Ranking minibinder variants against dTTP/UTP pyrophosphatase

The target was dTTP/UTP pyrophosphatase.

Target sequence: MPAETAPRVILASGSPRRRELLGNLGVPFEVVVSGEAEDSQETDPARLALELGQLKARAVAAQHPDAVVIAADTVVALGGTLLAKPADEAENAAFLRQQSGKTQQVYTGVCVISPAGEQSGVERTDVTFRALTEAEVTFYARSGEGLDKAGGYGIQGVGMALIERVEGDYSNIVGFPLALVLRLLRGAGVSAFGV

Starting minibinder sequence: GLSPLQREAVAAGRRVYRRLLREFRRRPSEDGALEVFRRSRAAVAAHYDANGVTPEERLAMPLYRQVNMVYENYFNRLLAEAALWPNQ

In silico complex, binder last:
């Protein structure tokens, strides 16, 4: 039974976008979200993303010691400010006004835990916004597309039109940096596409 | 810690969360978890509105992300419950 030797892979994230991206790699997996509180006093955006990704993975791995557990967490930083998910359309518009014409940093921490140990890393991508008109800000905020996303925008869909330039791994902005993910999964004995 | 205003805002969101949790648990789903999250966060914003705190002022508050983490933790808990319902 060849499948008995393949590692059991768990994605420790409820994000539909991360599920879609992992699935596109041809990796069989299941989703388990721990529900444990994830609190941090870290203020550096890269360290925060890494720590939160590690906390997510560790919480699930503790209950699944024979699995390969992968988790991630994404943080958006603009000029020293960490942007969260906006609470409503008015906050979303405020976020867009602050990001307009500026370059932000998107950090995603990824952690893979297997019976062989823990591996983790952080990916940074720079995102530059166009100078947005007030009409564009109002339109996008009203669309609702950004309400469940750090920074109040999605790089896929309508939010693609807000962006002037991306420098780095595009999939990192979506929330799952595939180059880093693949390196860490390979270190845990998991191959994408069977290769 | 959180200011009294921030604590009140968090409490406003928690009241909505508790009210919606019962309905969510009748038929847990990822969409349901997102709806509870969205509406709980909207109650936080409404509390700030009622107290004259603009969105820009909220963003500049100390511990702004920490307040939001409360609701992200609630959301993750609901997603864990929804995972016990693989077919909707």
């Amino acid at each position: 039974m060849p499948a008995e030797t393949a590692p059991r892979v768990i994605l420790a994230s409820g994000s539909p976008r991360r599920r879609e991206l992992l699935g596109n790699l041809g990796v069989p997996f299941e989703v388990v979200v721990s529900g444990e509180a994830e609190d941090s006093q870290e203020t550096d955006p890269a360290r925060l993303a890494l720590e939160l990704g590690q906390l997510k993975a560790r919480a699930v791995a503790a209950q699944h010691p024979d699995a390969v557990v992968i988790a991630a967490d994404t943080v958006v930083a603009l000029g020293g400010t960490l942007l969260a998910k906006p609470a409503d359309e008015a906050e979303n518009a405020a976020f867009l006004r602050q990001q307009s014409g500026k370059t932000q940093q998107v950090y995603t921490g990824v952690c893979v835990i297997s019976p062989a140990g823990e591996q983790s890393g952080v990916e940074r991508t720079d995102v530059t916004f166009r100078a947005l008109t007030e009409a564009e800000v109002t339109f996008y905020a009203r669309s609702g597309e950004g309400l469940d996303k750090a920074g109040g925008y999605g790089i896929q869909g309508v939010g693609m039109a807000l962006i002037e330039r991306v420098e780095g791994d595009y999939s990192n902005i979506v929330g799952f940096p595939l180059a880093l993910v693949l390196r860490l999964l390979r270190g845990a004995g998991v191959s994408a596409f069977g290769v | 810690g959180l200011s009294p205003l921030q604590r009140e805002a968090v409490a406003a969101g928690r009241r909505v969360y508790r009210r919606l949790l019962r309905e969510f648990r009748r038929r847990p789903s990822e969409d349901g978890a997102l709806e509870v999250f969205r509406r709980s966060r909207a109650a936080v914003a409404a509390h700030y509105d009622a107290n004259g705190v603009t969105p820009e002022e909220r963003l500049a508050m100390p511990l702004y992300r920490q307040v939001n983490m409360v609701y992200e933790n609630y959301f993750n808990r609901l997603l864990a419950e929804a995972a016990l319902w693989p077919n909707q």

Every structure here was computed, and every verdict on binding is a prediction from a modelled interface, not a measurement.

Trial 1. With Ala45→Ser and Arg58→Lys made together in the starting binder, predicted binding went down. Ala45, in helix 2, had only grazed the target's Ala87 and Asp88, while Arg58, in helix 3, had rested against the target's Glu91 and formed a salt bridge with it. The variant could not be placed reliably on the target, so there were no new contacts to inspect, and neither substitution could be blamed alone. Both were dropped.

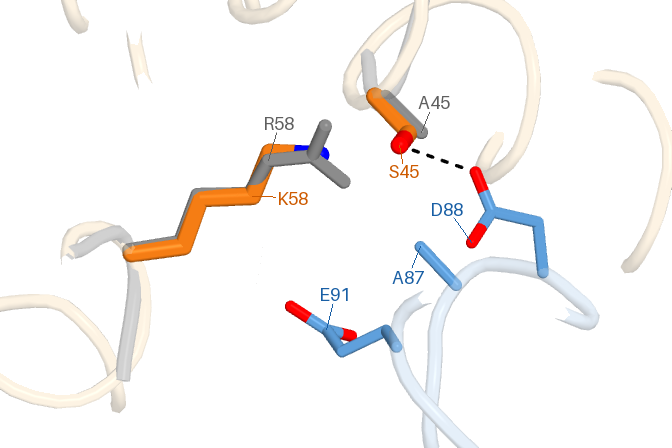
Ala45→Ser and Arg58→Lys beside the target's Ala87, Asp88 and Glu91, with old side chains gray, new ones orange and target residues blue. Each close-up shows one of several predicted models, with close polar atoms joined by dashes; the discussion ignores those that don't recur across predictions.

Trial 2. Following Asn76→Asp, the complex showed improved predicted binding. In binder helix 4, the asparagine had brushed the target's Val33, Gly35 and Glu38. The aspartate instead sat against the target's Ser13 and hydrogen-bonded to the backbone of neighbouring Gly14. A carboxylate is a good acceptor for backbone NH groups, which probably suited it to this loop. The substitution was kept.

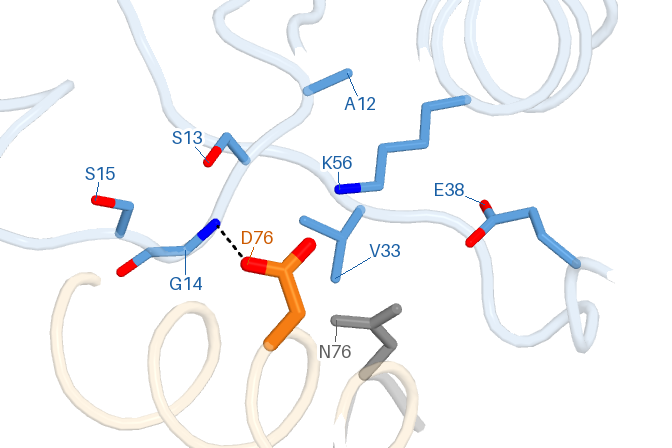
Asn76→Asp with the target's Ser13, Gly14, Val33 and Glu38.

Trial 3. Judged against the best design so far, the Glu72→Gly variant had a looser predicted hold. Glu72, in helix 4, had lain along the target's Lys85, pairing with its charge and hydrogen-bonding to its backbone. Glycine made no lasting contact. It is also a poor helix former, so the cost may have come from a more flexible helix rather than simply from the missing bonds. Glutamate stayed.

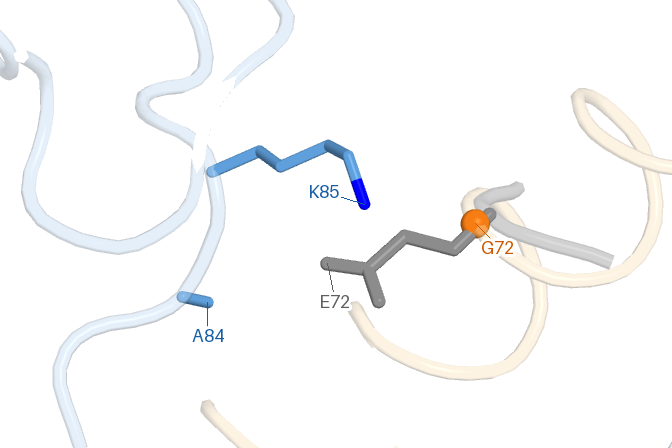
Glu72→Gly beside the target's Ala84 and Lys85.

Trial 4. Upon Glu72→Thr, the complex was predicted to form about as readily as before. Threonine only skimmed the target's Lys85, giving up both the salt bridge and the backbone hydrogen bond. Those bonds therefore appeared dispensable, suggesting that glycine's trouble lay in having no side chain at all. With nothing gained, Glu72 was retained.

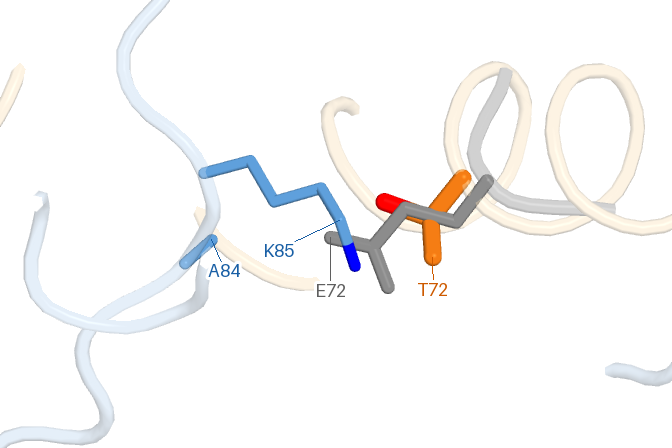
Glu72→Thr beside the target's Ala84 and Lys85.

Trial 5. With Met69→Phe, predicted binding stayed put. The methionine in helix 4 had touched the target's Asp39 and Leu52, and the phenylalanine kept Leu52 while trading Asp39 for Glu38. Either hydrophobic side chain seemed able to cover that leucine, and the substitution was not carried forward.

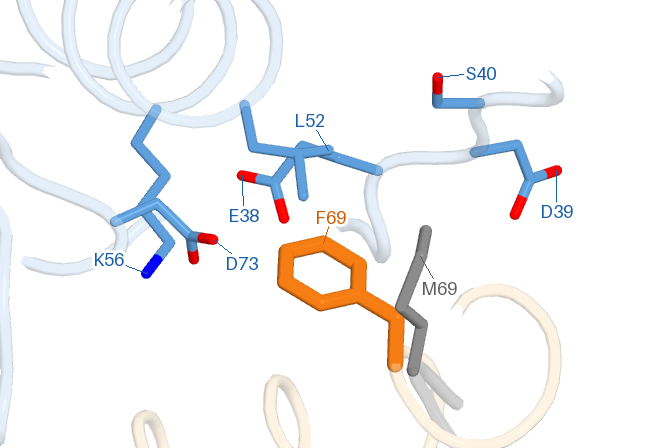
Met69→Phe near the target's Glu38, Asp39 and Leu52.

Trial 6. Following Leu34→Arg, the complex showed essentially unchanged predicted binding. Leu34, in helix 2, had leaned on the target's Asp148, and arginine turned that contact into a salt bridge. Elsewhere, binder Arg58 gained a salt bridge to the target's Asp88, while binder Glu72 lost its own to the target's Lys85. Surface charges must shed water to pair up, which may explain the lack of a net gain. Leucine remained.

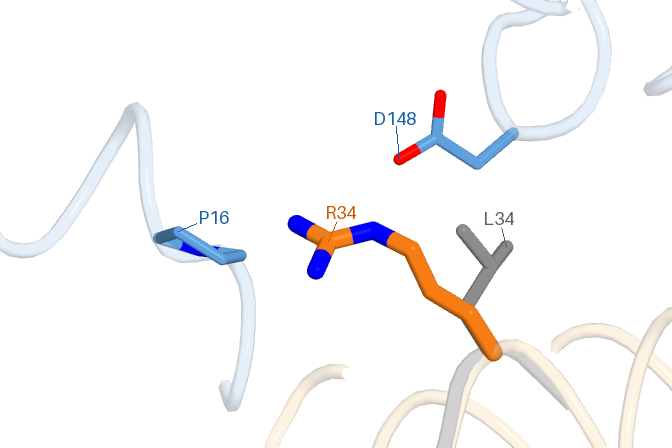
Leu34→Arg with the target's Pro16 and Asp148.

Trial 7. Compared with the best design so far, the Ala45→Asp variant's predicted hold was neither firmer nor looser. Alanine had lightly touched the target's Ala87 and Asp88, and aspartate merely grazed Ala87. Binder residues Leu34 and Phe75 gained packing, while Pro55 lost its packing and Arg58 lost its salt bridge to the target's Glu91. These shifts may have cancelled out. Alanine was kept.

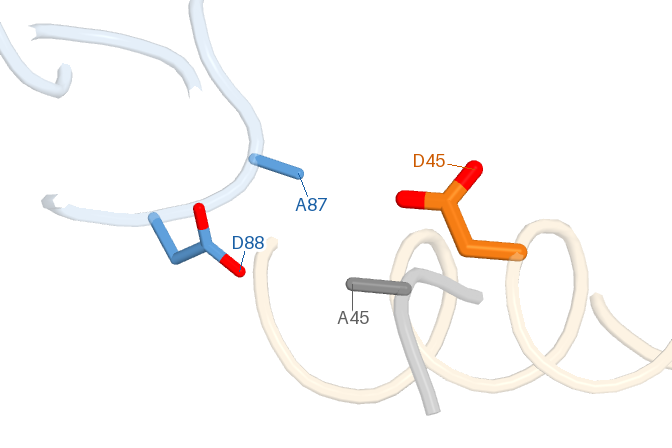
Ala45→Asp beside the target's Ala87 and Asp88.

Trial 8. Upon Pro55→Met, the complex was expected to form about as readily. Pro55, in helix 3, had rested on Ala90 and Glu91 of a target helix. Methionine preserved those contacts and reached Ala94, a turn further along, but the salt bridge between binder Arg58 and the target's Glu91 disappeared. The flexible side chain apparently fitted without adding anything overall, so proline stayed.

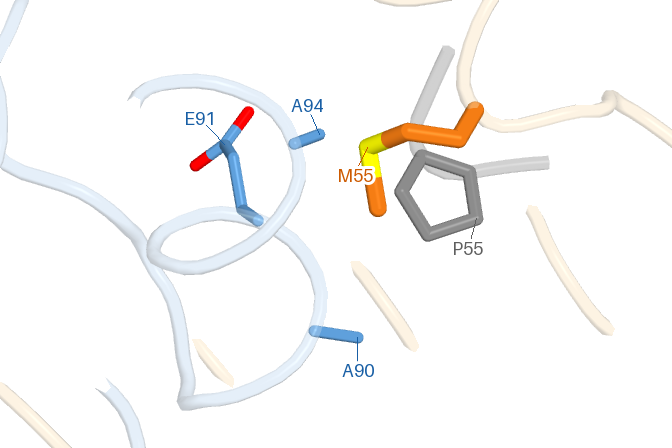
Pro55→Met with the target's Ala90, Glu91 and Ala94.

Trial 9. With Leu59→Ile, predicted binding went up. The leucine in helix 3 had contacted the target's Phe95 and Gln98, whereas isoleucine lay against Phe95 and Glu91. Next door, binder Arg58 gained a salt bridge to the target's Asp88, though binder Asp76 slipped off the target's Ser13. Branching closer to the backbone may have fitted the target helix better while preserving the hydrophobic contact. Ile59 joined Asp76 in the best design so far.

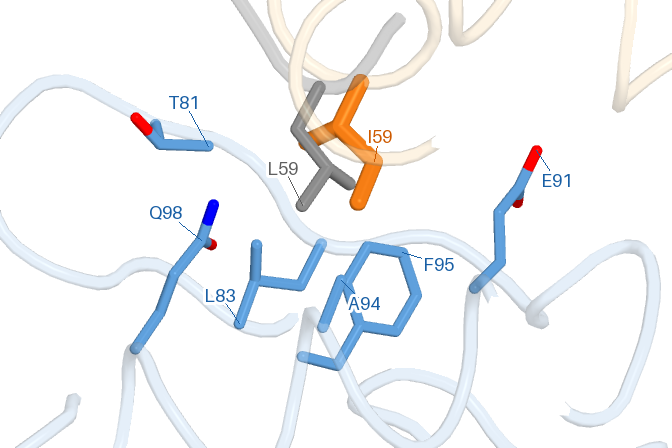
Leu59→Ile among the target's Glu91, Ala94, Phe95 and Gln98.

Trial 10. Following Tyr64→Trp, the complex showed impaired predicted binding. Tyr64, in helix 4, had nestled against the target's Glu91 and Phe95 and hydrogen-bonded to Glu91. Tryptophan still met Phe95 and reached the target's Ala84, but lost Glu91. The site seemed to prefer tyrosine's combination of a ring for packing and a hydroxyl for the carboxylate, and tyrosine was retained.

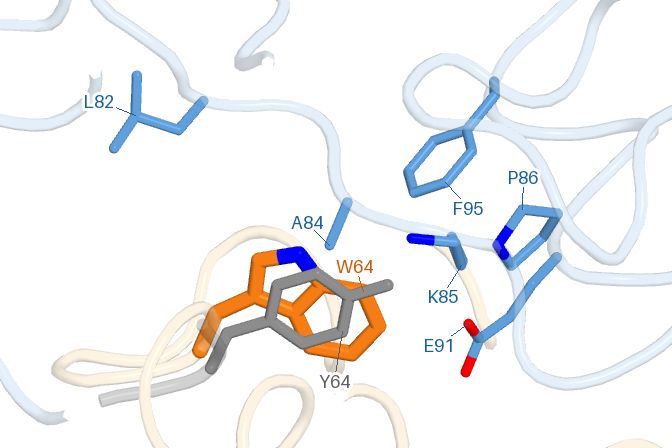
Tyr64→Trp with the target's Ala84, Glu91 and Phe95.

Trial 11. Set against the best design so far, the Leu84→Asn variant had a firmer predicted hold. Near the end of binder helix 4, leucine had made only glancing contact with Val31 in a target strand. Asparagine hydrogen-bonded to that residue's backbone, which a hydrocarbon side chain cannot do. This bond plausibly helped, as might new contacts from binder Arg65 and Met69 to the target's Asp39. Asn84 was carried forward.

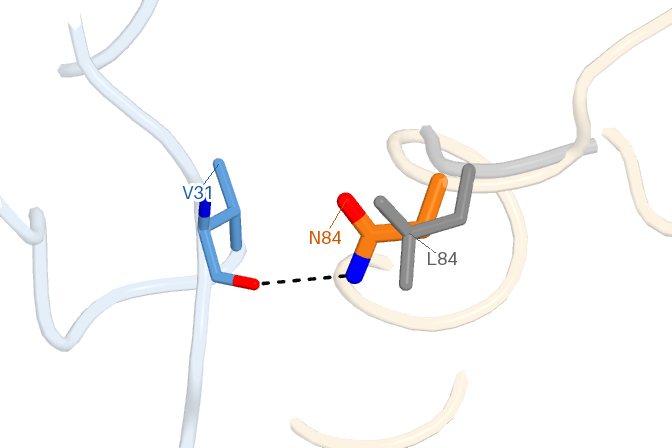
Leu84→Asn beside the target's Val31.

Trial 12. Upon Asn68→Ala and Tyr71→Phe, both in helix 4, the complex was predicted to form more readily. Asn68 had pressed against the target's Ala84, while alanine only brushed Ala84 and Lys85. Neither aromatic residue at binder position 71 touched the target consistently. Binder Arg65 picked up the target's Leu82, but other packing was lost, so the contacts did not clearly explain the gain. Both substitutions were kept, their separate contributions unknown.

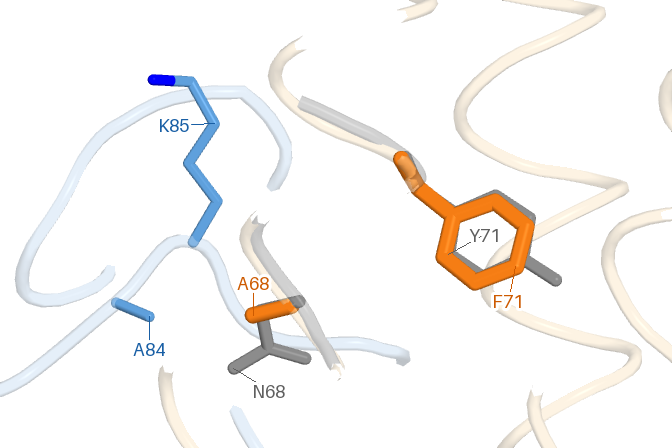
Asn68→Ala and Tyr71→Phe with the target's Ala84 and Lys85.

Trial 13. With Pro55→Tyr, predicted binding went down sharply. Tyrosine touched the same target residues as proline, Ala90 and Glu91, but the target's Asp88 lost its packing with binder Ala45 and its salt bridge with binder Arg58. Since methionine had been tolerated here in an earlier design, the rigid, bulky ring may have been what shifted the neighbouring contacts. The substitution was dropped.

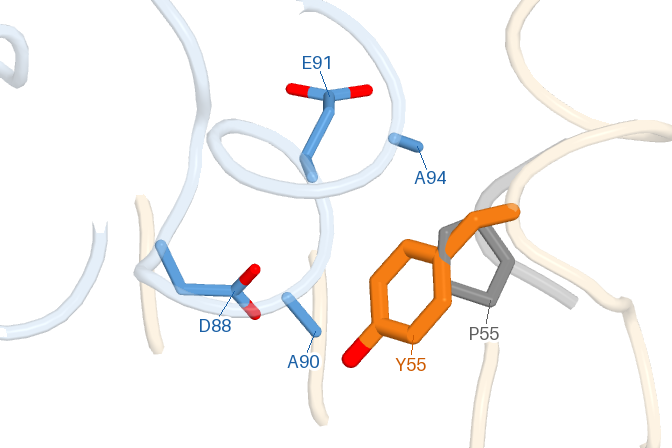
Pro55→Tyr near the target's Asp88, Ala90, Glu91 and Ala94.

Trial 14. Following Ala45→Ile, the complex showed greatly impaired predicted binding. By now Ala45 sat against the target's Asp88, and isoleucine added contact with Ala87. Further along binder helix 2, however, Leu34 left the target's Asp148 and Arg38 lost its hydrogen bond to the backbone of the target's Gly144. Aspartate had been tolerated earlier, so isoleucine's branching next to the backbone may have wedged the helix away. Alanine remained.

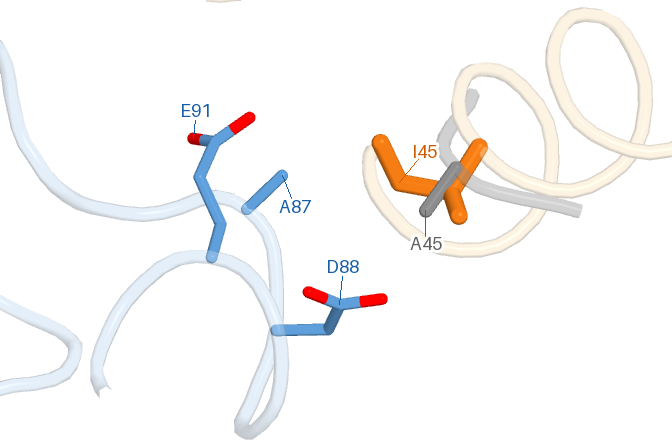
Ala45→Ile beside the target's Ala87, Asp88 and Glu91.

Trial 15. Judged against the best design so far, the Asp76→Pro variant's predicted hold was far looser. Aspartate had again been resting on the target's Ser13 while bonding to the Gly14 backbone, whereas proline scarcely reached the target's Gly14 and Val33. Its ring cannot make that hydrogen bond and tends to kink helices, and either effect could have contributed. Extra packing by binder Ile59 did not make up for it, and Asp76 stayed.

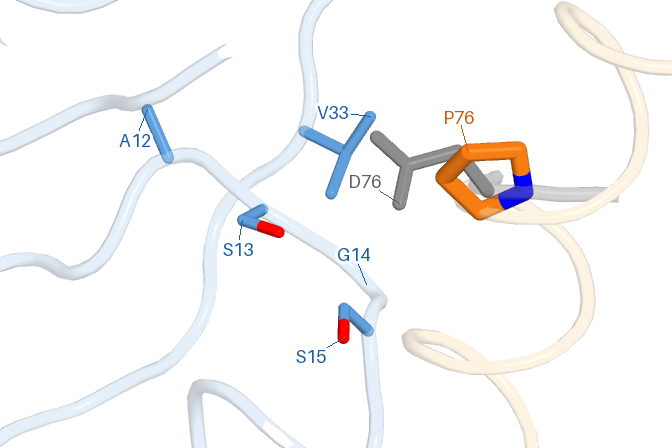
Asp76→Pro with the target's Ser13, Gly14 and Val33.

The best design overall came from trial 12 and carried Leu59→Ile, Asn68→Ala, Tyr71→Phe, Asn76→Asp and Leu84→Asn. Its predicted binding was far better than the starting design's, and its interface was modelled with confidence.

Final sequence: GLSPLQREAVAAGRRVYRRLLREFRRRPSEDGALEVFRRSRAAVAAHYDANGVTPEERIAMPLYRQVAMVFENYFDRLLAEAANWPNQ

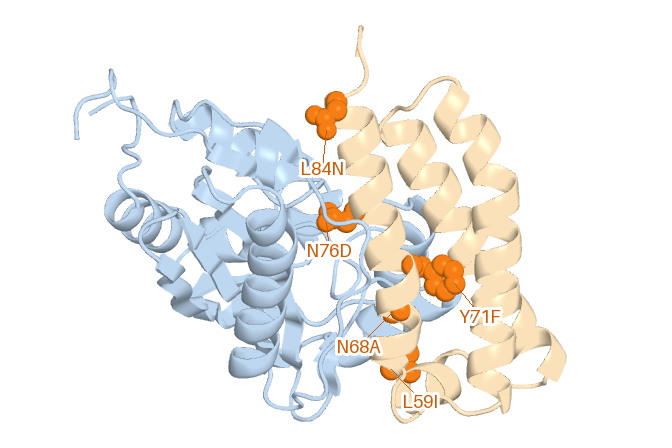
The whole final complex, with the target pale blue, the binder pale orange and side chains that differ from the start as orange spheres.

Against this target, the predictions favored short polar side chains where the binder met accessible backbone: aspartate at 76 for the target's Gly14, and asparagine at 84 for its Val31. At the target's Glu91 and Phe95, they favored isoleucine over leucine at 59 and tyrosine over tryptophan at 64, with binder Arg58 pairing with the target's Asp88 and Glu91. Alanine at 68 and phenylalanine at 71 were favored as a pair. Binder residues such as Glu30, Arg41 and Arg65 also carried the modelled interface, but were never varied.

The predictions argued against a bulky ring at 55, isoleucine at 45, and the helix-disrupting residues glycine at 72 and proline at 76, as well as serine at 45 combined with lysine at 58. An added salt bridge or a longer reach was no guarantee of improvement. What they favored was a side chain that matched the local chemistry and left the binder's helices seated against the target.